The target was a DUF2288 domain-containing protein from Myxococcota, possibly represented by just one domain. Its binding site combined a helical stretch, the following loop and neighbouring strands.

Target sequence: MRETLLASMGPIEFSDIRAHLARGAVILVDPSLDLLEVGEAVARDDKARVGTWIEKGLIGKPTLEQIEAWSKIEGPAWTSLVVQPFVLIREGVTSNEPS

Starting nanobody: DVQLVESGGGLVQAGGSLRLSCAASGFTLSGDNMYWGRQAPGKGREWVSGIFNVLDHPAYASSVKGRFTISRDNAKNTLYLQMNNLKPEDTALYYCVKSDSSRRRIGADLDKFGYWGQGTQVTVSS

Predicted structure:
């Protein structure tokens, strides 16, 4: 499972994010979280961990204001991870991280 | 235009049940975090329950957890609050609140939300 999720991880640009937004599949993950760790918890249906992150605002849906700002950025400025049927999105270029 | 219309309130005896409804129009209910709030006579507004637009995650105030259940029917664009084992302390005006997507659950933020229902009265007799 971890290897399959990791293989789906990669950079993504707004035009691809917009397609996922249109089908309601985008989950925005706060940069403080490890994207792969979040993906594993979602894939395992770990409601306690995922619920805690939701309630703290660390995962959620992007706001209309965020989407508008994203639409002005060219190139792959986000990282994606696929957990069918969802696409987890984290903003930005990572500096140093364990995954 | 955005409209929220609550119904289902009434007078019940302690231990009874009611189901509140909030019919939404002018927006797709599943696209936002939705909340139930209440205000008892002489008290401030209290957050009761919420349903987050991500994964339909429900949350409850400690005073109602285990007794109340929030849900929504996306086909009917309607939010529900099933209230069981009602107590006199649950007596209040109940209202639904629309917030923009991804906002955190914060009781104080209820006053800053742009769209409120008019409320439905729940009265629980001892």
């Amino acid at each position: 499972m971890r290897e399959t999720l990791l293989a789906s991880m990669g950079p993504i640009e707004f035009s691809d994010i917009r397609a996922h937004l249109a089908r309601g599949a985008v989950i925005l993950v706060d940069p403080s979280l490890d994207l792969l760790e979040v993906g594993e918890a979602v894939a395992r249906d770990d409601k306690a961990r995922v619920g805690t992150w939701i309630e703290k605002g660390l995962i959620g849906k992007p706001t209309l204001e965020q989407i508008e700002a994203w639409s002005k950025i060219e190139g792959p400025a986000w990282t994606s991870l696929v957990v069918q049927p969802f696409v987890l999105i984290r903003e930005g270029v990572t500096s140093n991280e364990p995954s | 235009d955005v409209q929220l219309v609550e119904s289902g309130g009434g007078l019940v005896q302690a231990g009874g049940s009611l189901r509140l409804s909030c019919a939404a129009s002018g927006f797709t209910l599943s696209g936002d975090n939705m909340y139930w709030g209440r205000q008892a006579p002489g008290k401030g507004r209290e957050w009761v329950s919420g349903i987050f637009n991500v994964l339909d995650h429900p949350a409850y105030a400690s005073s109602v957890k285990g007794r109340f259940t929030i849900s929504r029917d996306n086909a009917k664009n309607t939010l529900y609050l099933q209230m069981n084992n009602l107590k006199p302390e649950d007596t209040a005006l109940y209202y639904c609140v629309k917030s923009d997507s991804s906002r955190r659950r914060i009781g104080a933020d209820l006053d800053k939300f742009g769209y409120w229902g008019q409320g439905t009265q729940v009265t629980v007799s001892s």

Numbering runs sequentially along each chain, not by an antibody scheme. All structures and changes in binding were computed, not measured.

Initially, the binder's CDR2 loop supplied most of the interface, lying against target Ile27, Gly51, Ile54, Glu55, Gly60, Lys61 and Phe86. In CDR3, Ser102 hydrogen-bonded to the target's Lys61 backbone. Each variant was made from the baseline, the best design so far, and every replacement was in the binder.

## Variant 1

Next to the baseline, the p.Ile106Ala variant was predicted to bind better. In CDR3, Ile106 had made no lasting contact, whereas alanine brushed target Glu55 and the pose shifted. Removing bulk may have let the loop settle differently. This became the baseline.

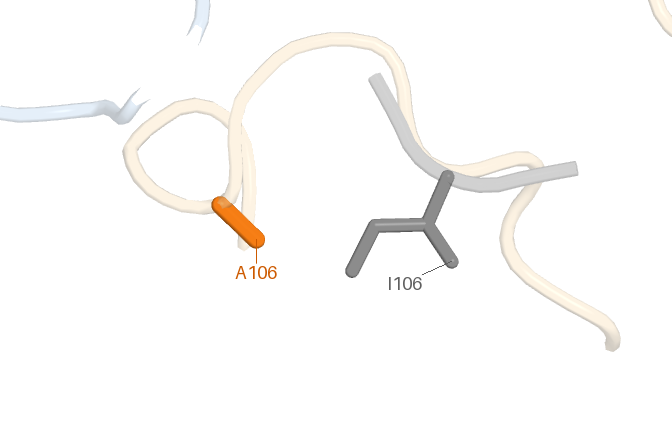
Position 106 in p.Ile106Ala, with the old side chain gray, the new one orange and no target residue (otherwise blue) close enough to draw. Only one of the repeated predictions is pictured each time, with dashes for its possible hydrogen bonds; only those that persist from model to model count as bonds in the text.

## Variant 2

With p.His57Tyr in place, the baseline was expected to be by far the better binder. In CDR2, His57 had rested against target Gly51, Ile54 and Glu55, hydrogen-bonding to the glutamate. The variant could not be placed reliably, perhaps because tyrosine's longer ring could not reproduce that geometry.

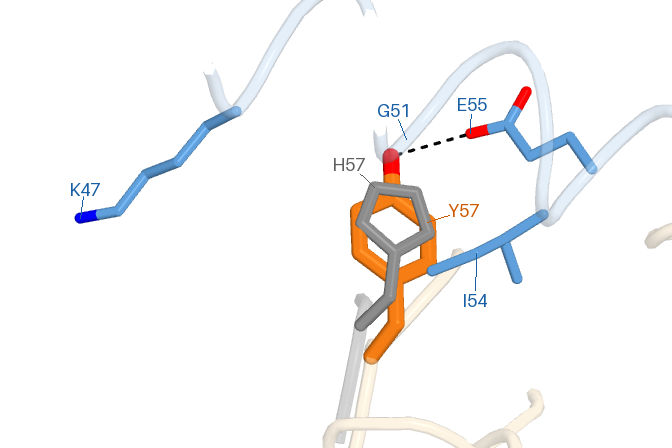
p.His57Tyr with target Lys47, Gly51, Ile54 and Glu55.

## Variant 3

For p.Phe52Trp, the predicted binding outlook was strongly negative. Phe52 of CDR2 had lain against target Ile54 and Glu55, but tryptophan yielded no dependable pose. The space beside the helix may have been too tight for the larger ring system.

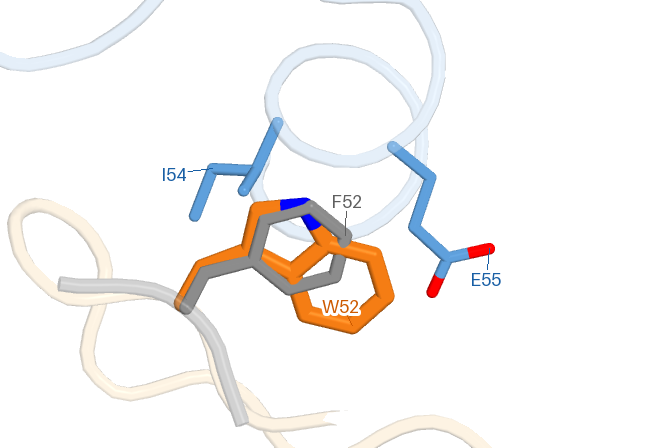
p.Phe52Trp with target Ile54 and Glu55.

## Variant 4

Compared with the baseline, p.Arg104Leu was predicted to bind far worse. Arg104 of CDR3 had hydrogen-bonded to the target's Lys61 backbone, which a leucine side chain cannot do. Leucine found no stable contact, and the binder adopted a different pose.

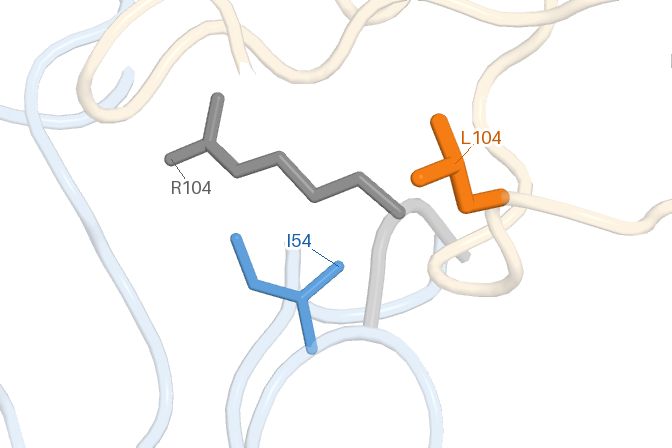
p.Arg104Leu with target Ile54.

## Variant 5

With p.Val54Leu/p.Ser101Gly/p.Ser102Gly, the baseline was outperformed in predicted binding. In CDR2, leucine kept valine's contacts with target Ile27, Ile54 and Gly60 and added Ile59. The CDR3 serines had grazed target Thr63, and the glycines lightly touched the Lys61–Thr63 stretch.

As the pose shifted, binder Phe52 left target Glu55, while binder Arg103 gained contact with target Leu28 and a salt bridge to Asp30. Longer hydrophobic reach and a more flexible loop could both have helped. All three replacements were carried forward.

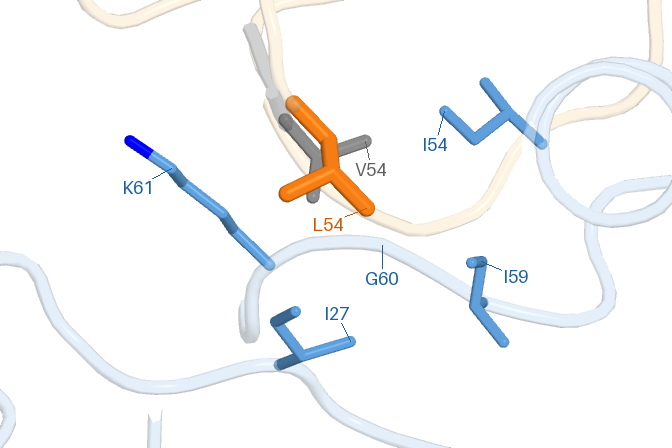
p.Val54Leu with target Ile27, Ile54, Ile59, Gly60 and Lys61.

## Variant 6

The computed outlook for p.Leu54Tyr/p.Gly101Val/p.Ala106Ser was much poorer binding. In the baseline, Leu54 occupied the target's isoleucine patch, Gly101 skimmed its loop, and Ala106 now lay against target Glu55 with a backbone-to-backbone hydrogen bond. No reliable pose emerged. Every replacement added bulk, but none could be singled out.

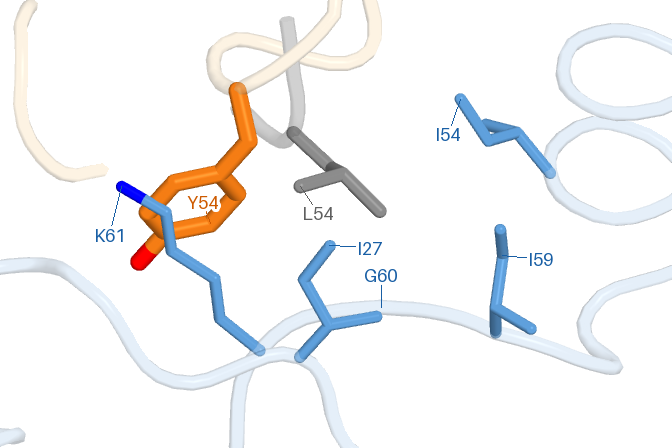
p.Leu54Tyr with target Ile27, Ile54, Ile59, Gly60 and Lys61.

## Variant 7

Beside the baseline, p.Gly107Val was predicted to bind worse. Gly107 of CDR3 had no persistent contact, and valine only grazed target Glu55. Binder Phe52 regained Glu55, but Arg103 lost its packing against target Asp30 and Gly57 and its hydrogen bond to the Leu58 backbone. Glycine probably permitted a loop shape that valine resisted.

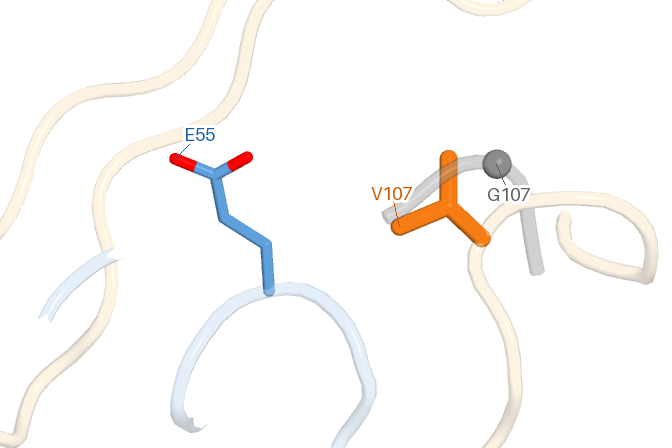
p.Gly107Val with target Glu55.

## Variant 8

Once p.Leu55Phe was introduced, the baseline was expected to be outperformed. Leu55 of CDR2 had contacted only target Phe86, whereas phenylalanine also reached Ile27 and Val50. Its broad ring plausibly covered this hydrophobic surface more fully. Binder Arg103 also gained a hydrogen bond to the target's Gly57 backbone. This became the baseline.

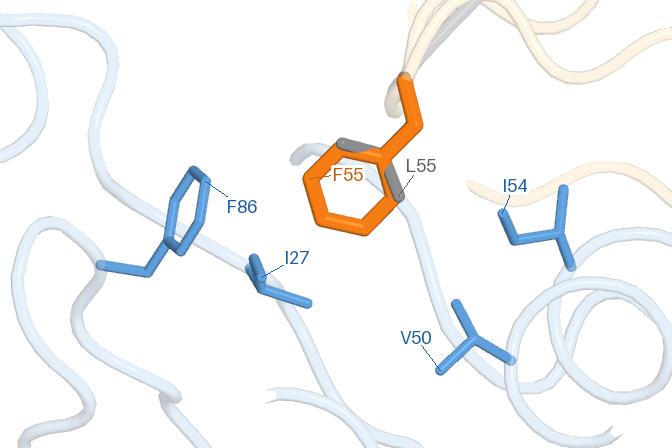
p.Leu55Phe with target Ile27, Val50, Ile54 and Phe86.

## Variant 9

For p.Ala106Lys, the modelled binding outlook was negative. Despite its opposite charge, lysine only brushed target Glu55, losing alanine's close fit and backbone hydrogen bond. Binder Phe52 and Arg104 picked up contacts, but Arg103 loosened from target Leu28, Asp30 and Gly57. As with isoleucine, a large side chain seemed to suit this position poorly.

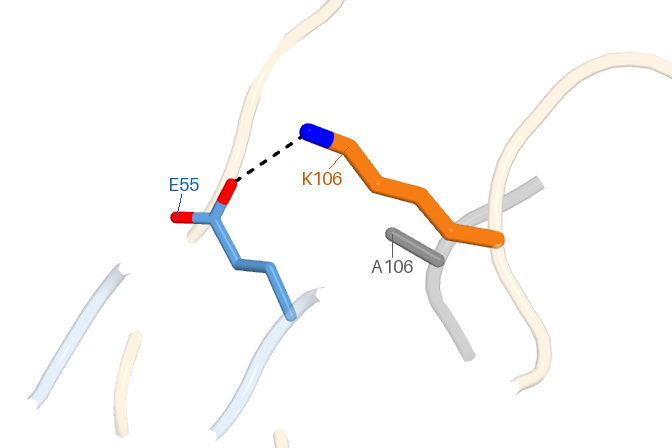
p.Ala106Lys with target Glu55.

## Variant 10

Relative to the baseline, p.Asn53Asp/p.Phe55Trp/p.Asp100Ser was predicted to bind far worse. Aspartate at 53 still touched target Lys61, tryptophan kept phenylalanine's partners and added target Val42, and serine lost Asp100's faint contact with target Thr63. Meanwhile, binder Arg103 lost target Leu28 and its Asp30 salt bridge. That may have outweighed the extra hydrophobic contact, though the responsible replacement was unclear.

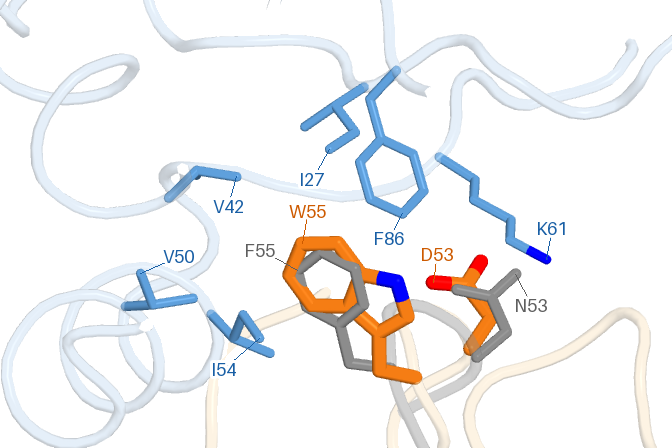
p.Asn53Asp/p.Phe55Trp with target Ile27, Val42, Val50, Ile54, Lys61 and Phe86.

## Variant 11

If p.Arg105Ile was adopted, the baseline was expected to remain the better binder. Arg105 of CDR3 had rested against target Lys56, while the shorter, branched isoleucine held no contact. The pose shifted, and binder Arg103 again lost target Leu28 and the Asp30 salt bridge, suggesting that Arg105 helped position the loop.

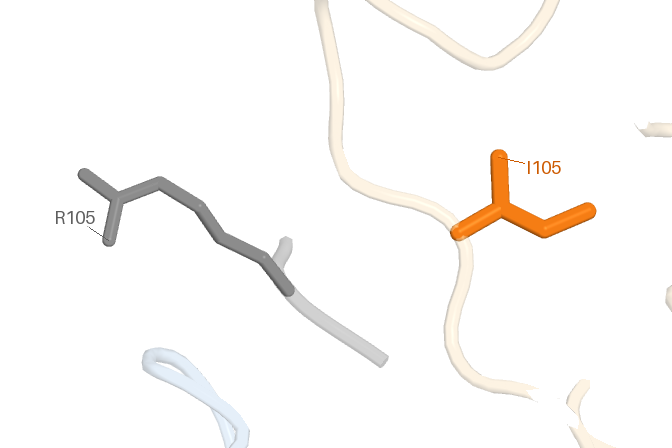
p.Arg105Ile, with no target residue close enough to draw.

## Variant 12

The binding forecast for p.Leu54Arg/p.Phe55Trp/p.Gly102Ala was strongly negative. Leu54 and Phe55 had covered the hydrophobic patch around target Ile27, with Gly102 skirting the target loop. The variant had no trustworthy placement. Charge among the isoleucines was a plausible cause, but the other replacements could have contributed.

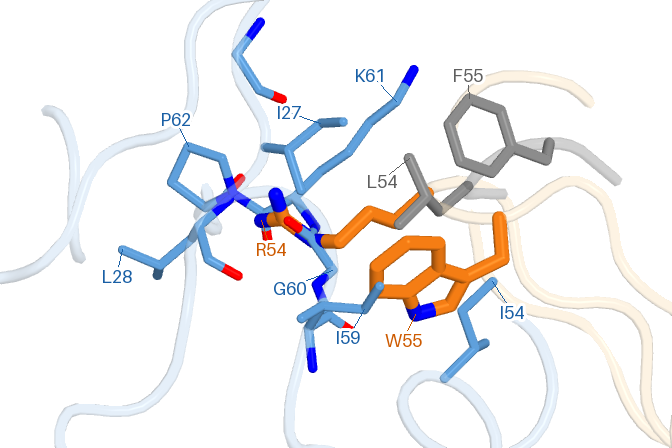
p.Leu54Arg/p.Phe55Trp with target residues including Ile27, Ile54, Ile59 and Gly60.

## Variant 13

Next to the baseline, p.Arg103Ile was computed to bind worse. Isoleucine preserved arginine's packing against target Leu28, Gly57, Ile59 and Gly60, but lost the Asp30 salt bridge and the hydrogen bonds to the Gly57 and Leu58 backbones. Hydrophobic contact apparently could not replace the charged, hydrogen-donating tip.

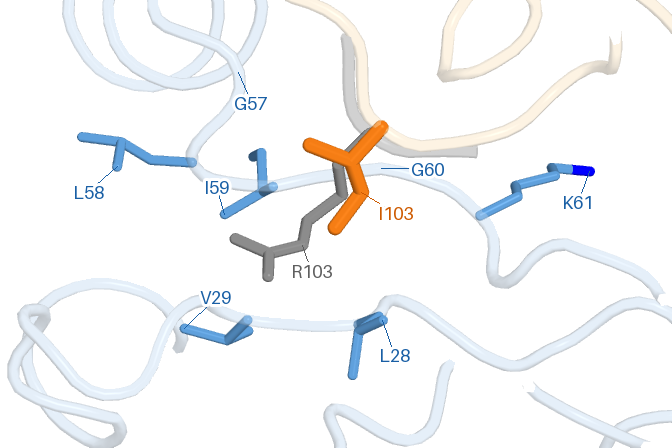
p.Arg103Ile with target Leu28, Val29 and Gly57 through Lys61.

## Variant 14

With the reversion p.Leu54Val, the baseline was predicted to stay the stronger binder. Valine kept target Ile54 and Gly60 and touched Lys61, but lost Ile27 and Ile59. This isolated one replacement from variant 5 and suggested that leucine's extra reach mattered in its own right.

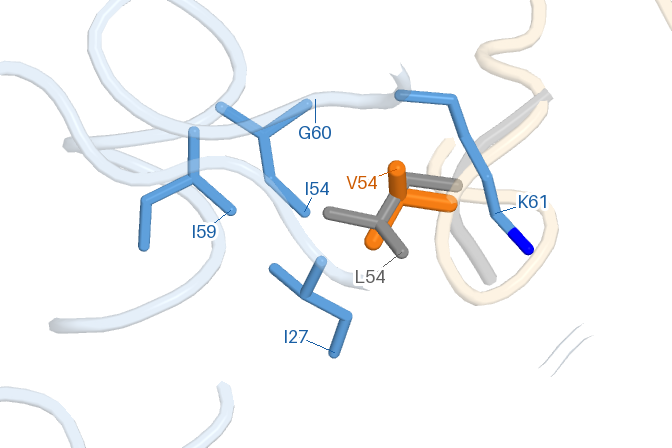
p.Leu54Val with target Ile27, Ile54, Ile59, Gly60 and Lys61.

## Variant 15

For p.Leu54Gln/p.Ala59Ile/p.Gly102Pro, the expected effect on binding was strongly negative. Leu54 had sat among target isoleucines, Ala59 against target Glu55, and Gly102 beside the target loop. No convincing pose was found. Added polarity, crowding or a stiffened CDR3 could each have been responsible.

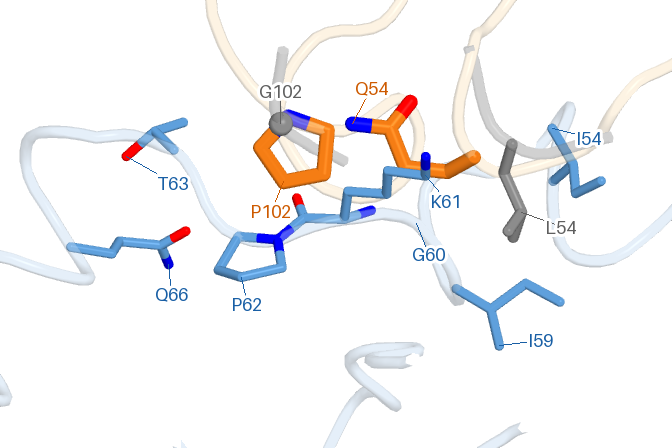
p.Leu54Gln/p.Gly102Pro with target residues including Ile54 and Ile59 through Thr63.

## Variant 16

Against the baseline, p.Arg104Lys was predicted to bind worse. By now, Arg104 only grazed target Ile54, Glu55, Gly57 and Thr63. Lysine kept all but Thr63, and binder His57 gained a hydrogen bond to the target's Gly51 backbone. These contacts did not readily explain the decline, but positive charge alone seemed insufficient.

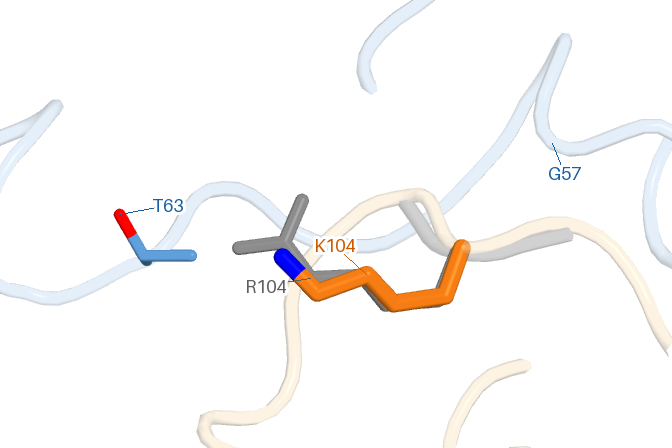
p.Arg104Lys with target Gly57 and Thr63.

## Variant 17

If p.Phe52Tyr went ahead, the baseline was expected to bind better than the variant. Both rings lay against target Ile54, and binder His57 again gained a hydrogen bond to the target's Gly51 backbone. The contacts left the result unexplained, although tryptophan had also suggested little tolerance for anything larger than phenylalanine.

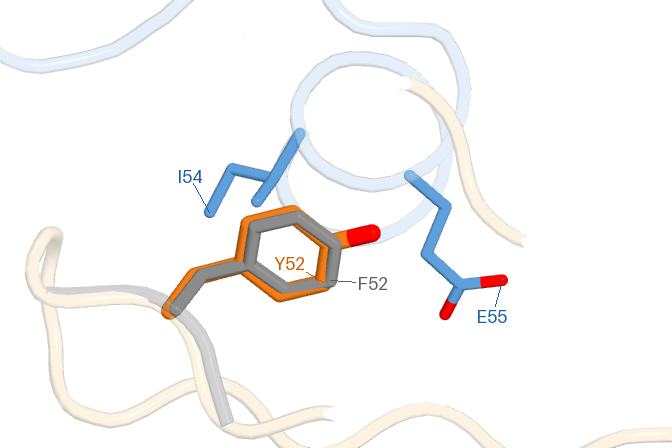
p.Phe52Tyr with target Ile54 and Glu55.

## Variant 18

For p.Leu54Arg/p.Phe55Asp/p.Arg105Phe, the predicted outlook was far weaker binding. Charges replaced both residues covering the hydrophobic patch around target Ile27, and a ring replaced the arginine against target Lys56. The binder could not be positioned with confidence. Burying charge was probably costly, though the effects were not separable.

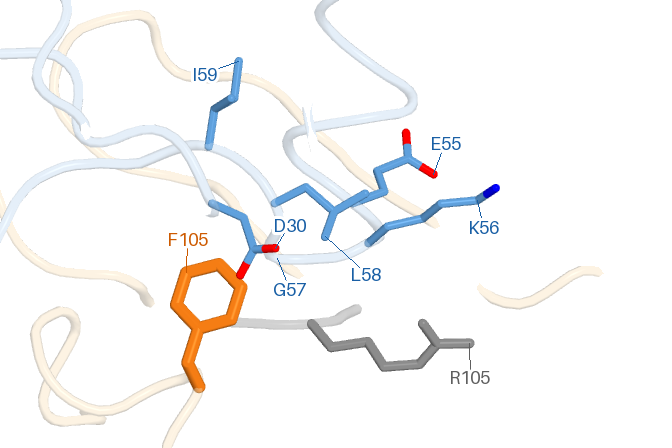
p.Arg105Phe with target Asp30 and Glu55 through Ile59.

## The resulting design

The best design overall was variant 8, carrying p.Val54Leu/p.Leu55Phe/p.Ser101Gly/p.Ser102Gly/p.Ile106Ala. It had a confidently modelled interface and was predicted to bind far better than the starting nanobody.

Final sequence: DVQLVESGGGLVQAGGSLRLSCAASGFTLSGDNMYWGRQAPGKGREWVSGIFNLFDHPAYASSVKGRFTISRDNAKNTLYLQMNNLKPEDTALYYCVKSDGGRRRAGADLDKFGYWGQGTQVTVSS

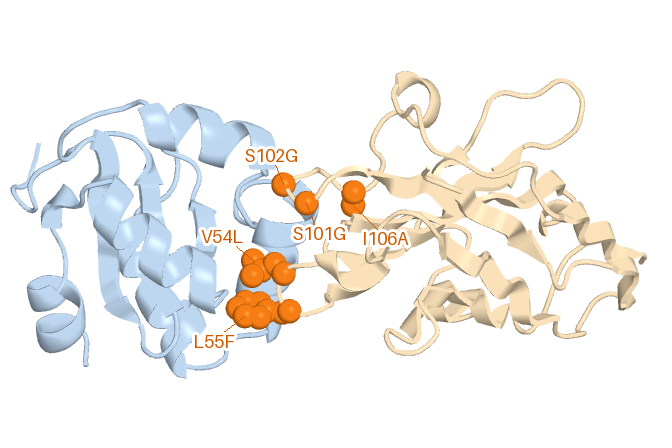
The final complex, with the target pale blue, the binder pale orange and side chains differing from the start as orange spheres.

## What the target preferred

In CDR2, the predictions favored well-fitted hydrophobic side chains: leucine at 54 against target Ile27, Ile54 and Ile59, and phenylalanine at 55 against target Ile27, Val50 and Phe86. Along the target helix, they favored keeping binder Phe52 beside Ile54 and binder His57 hydrogen-bonded to Glu55.

In CDR3, they favored arginine at 103, pairing with target Asp30 and the backbones of Gly57 and Leu58, supported by arginines at 104 and 105. Small residues suited the rest: alanine at 106 against target Glu55, glycine at 107 and, less certainly, glycines at 101 and 102.

The predictions argued against larger rings at binder positions 52 and 57, bulk at 106 or 107, and probably polar or charged residues on the hydrophobic patch. New contacts were generally a poor trade when they came with a loosening of Arg103.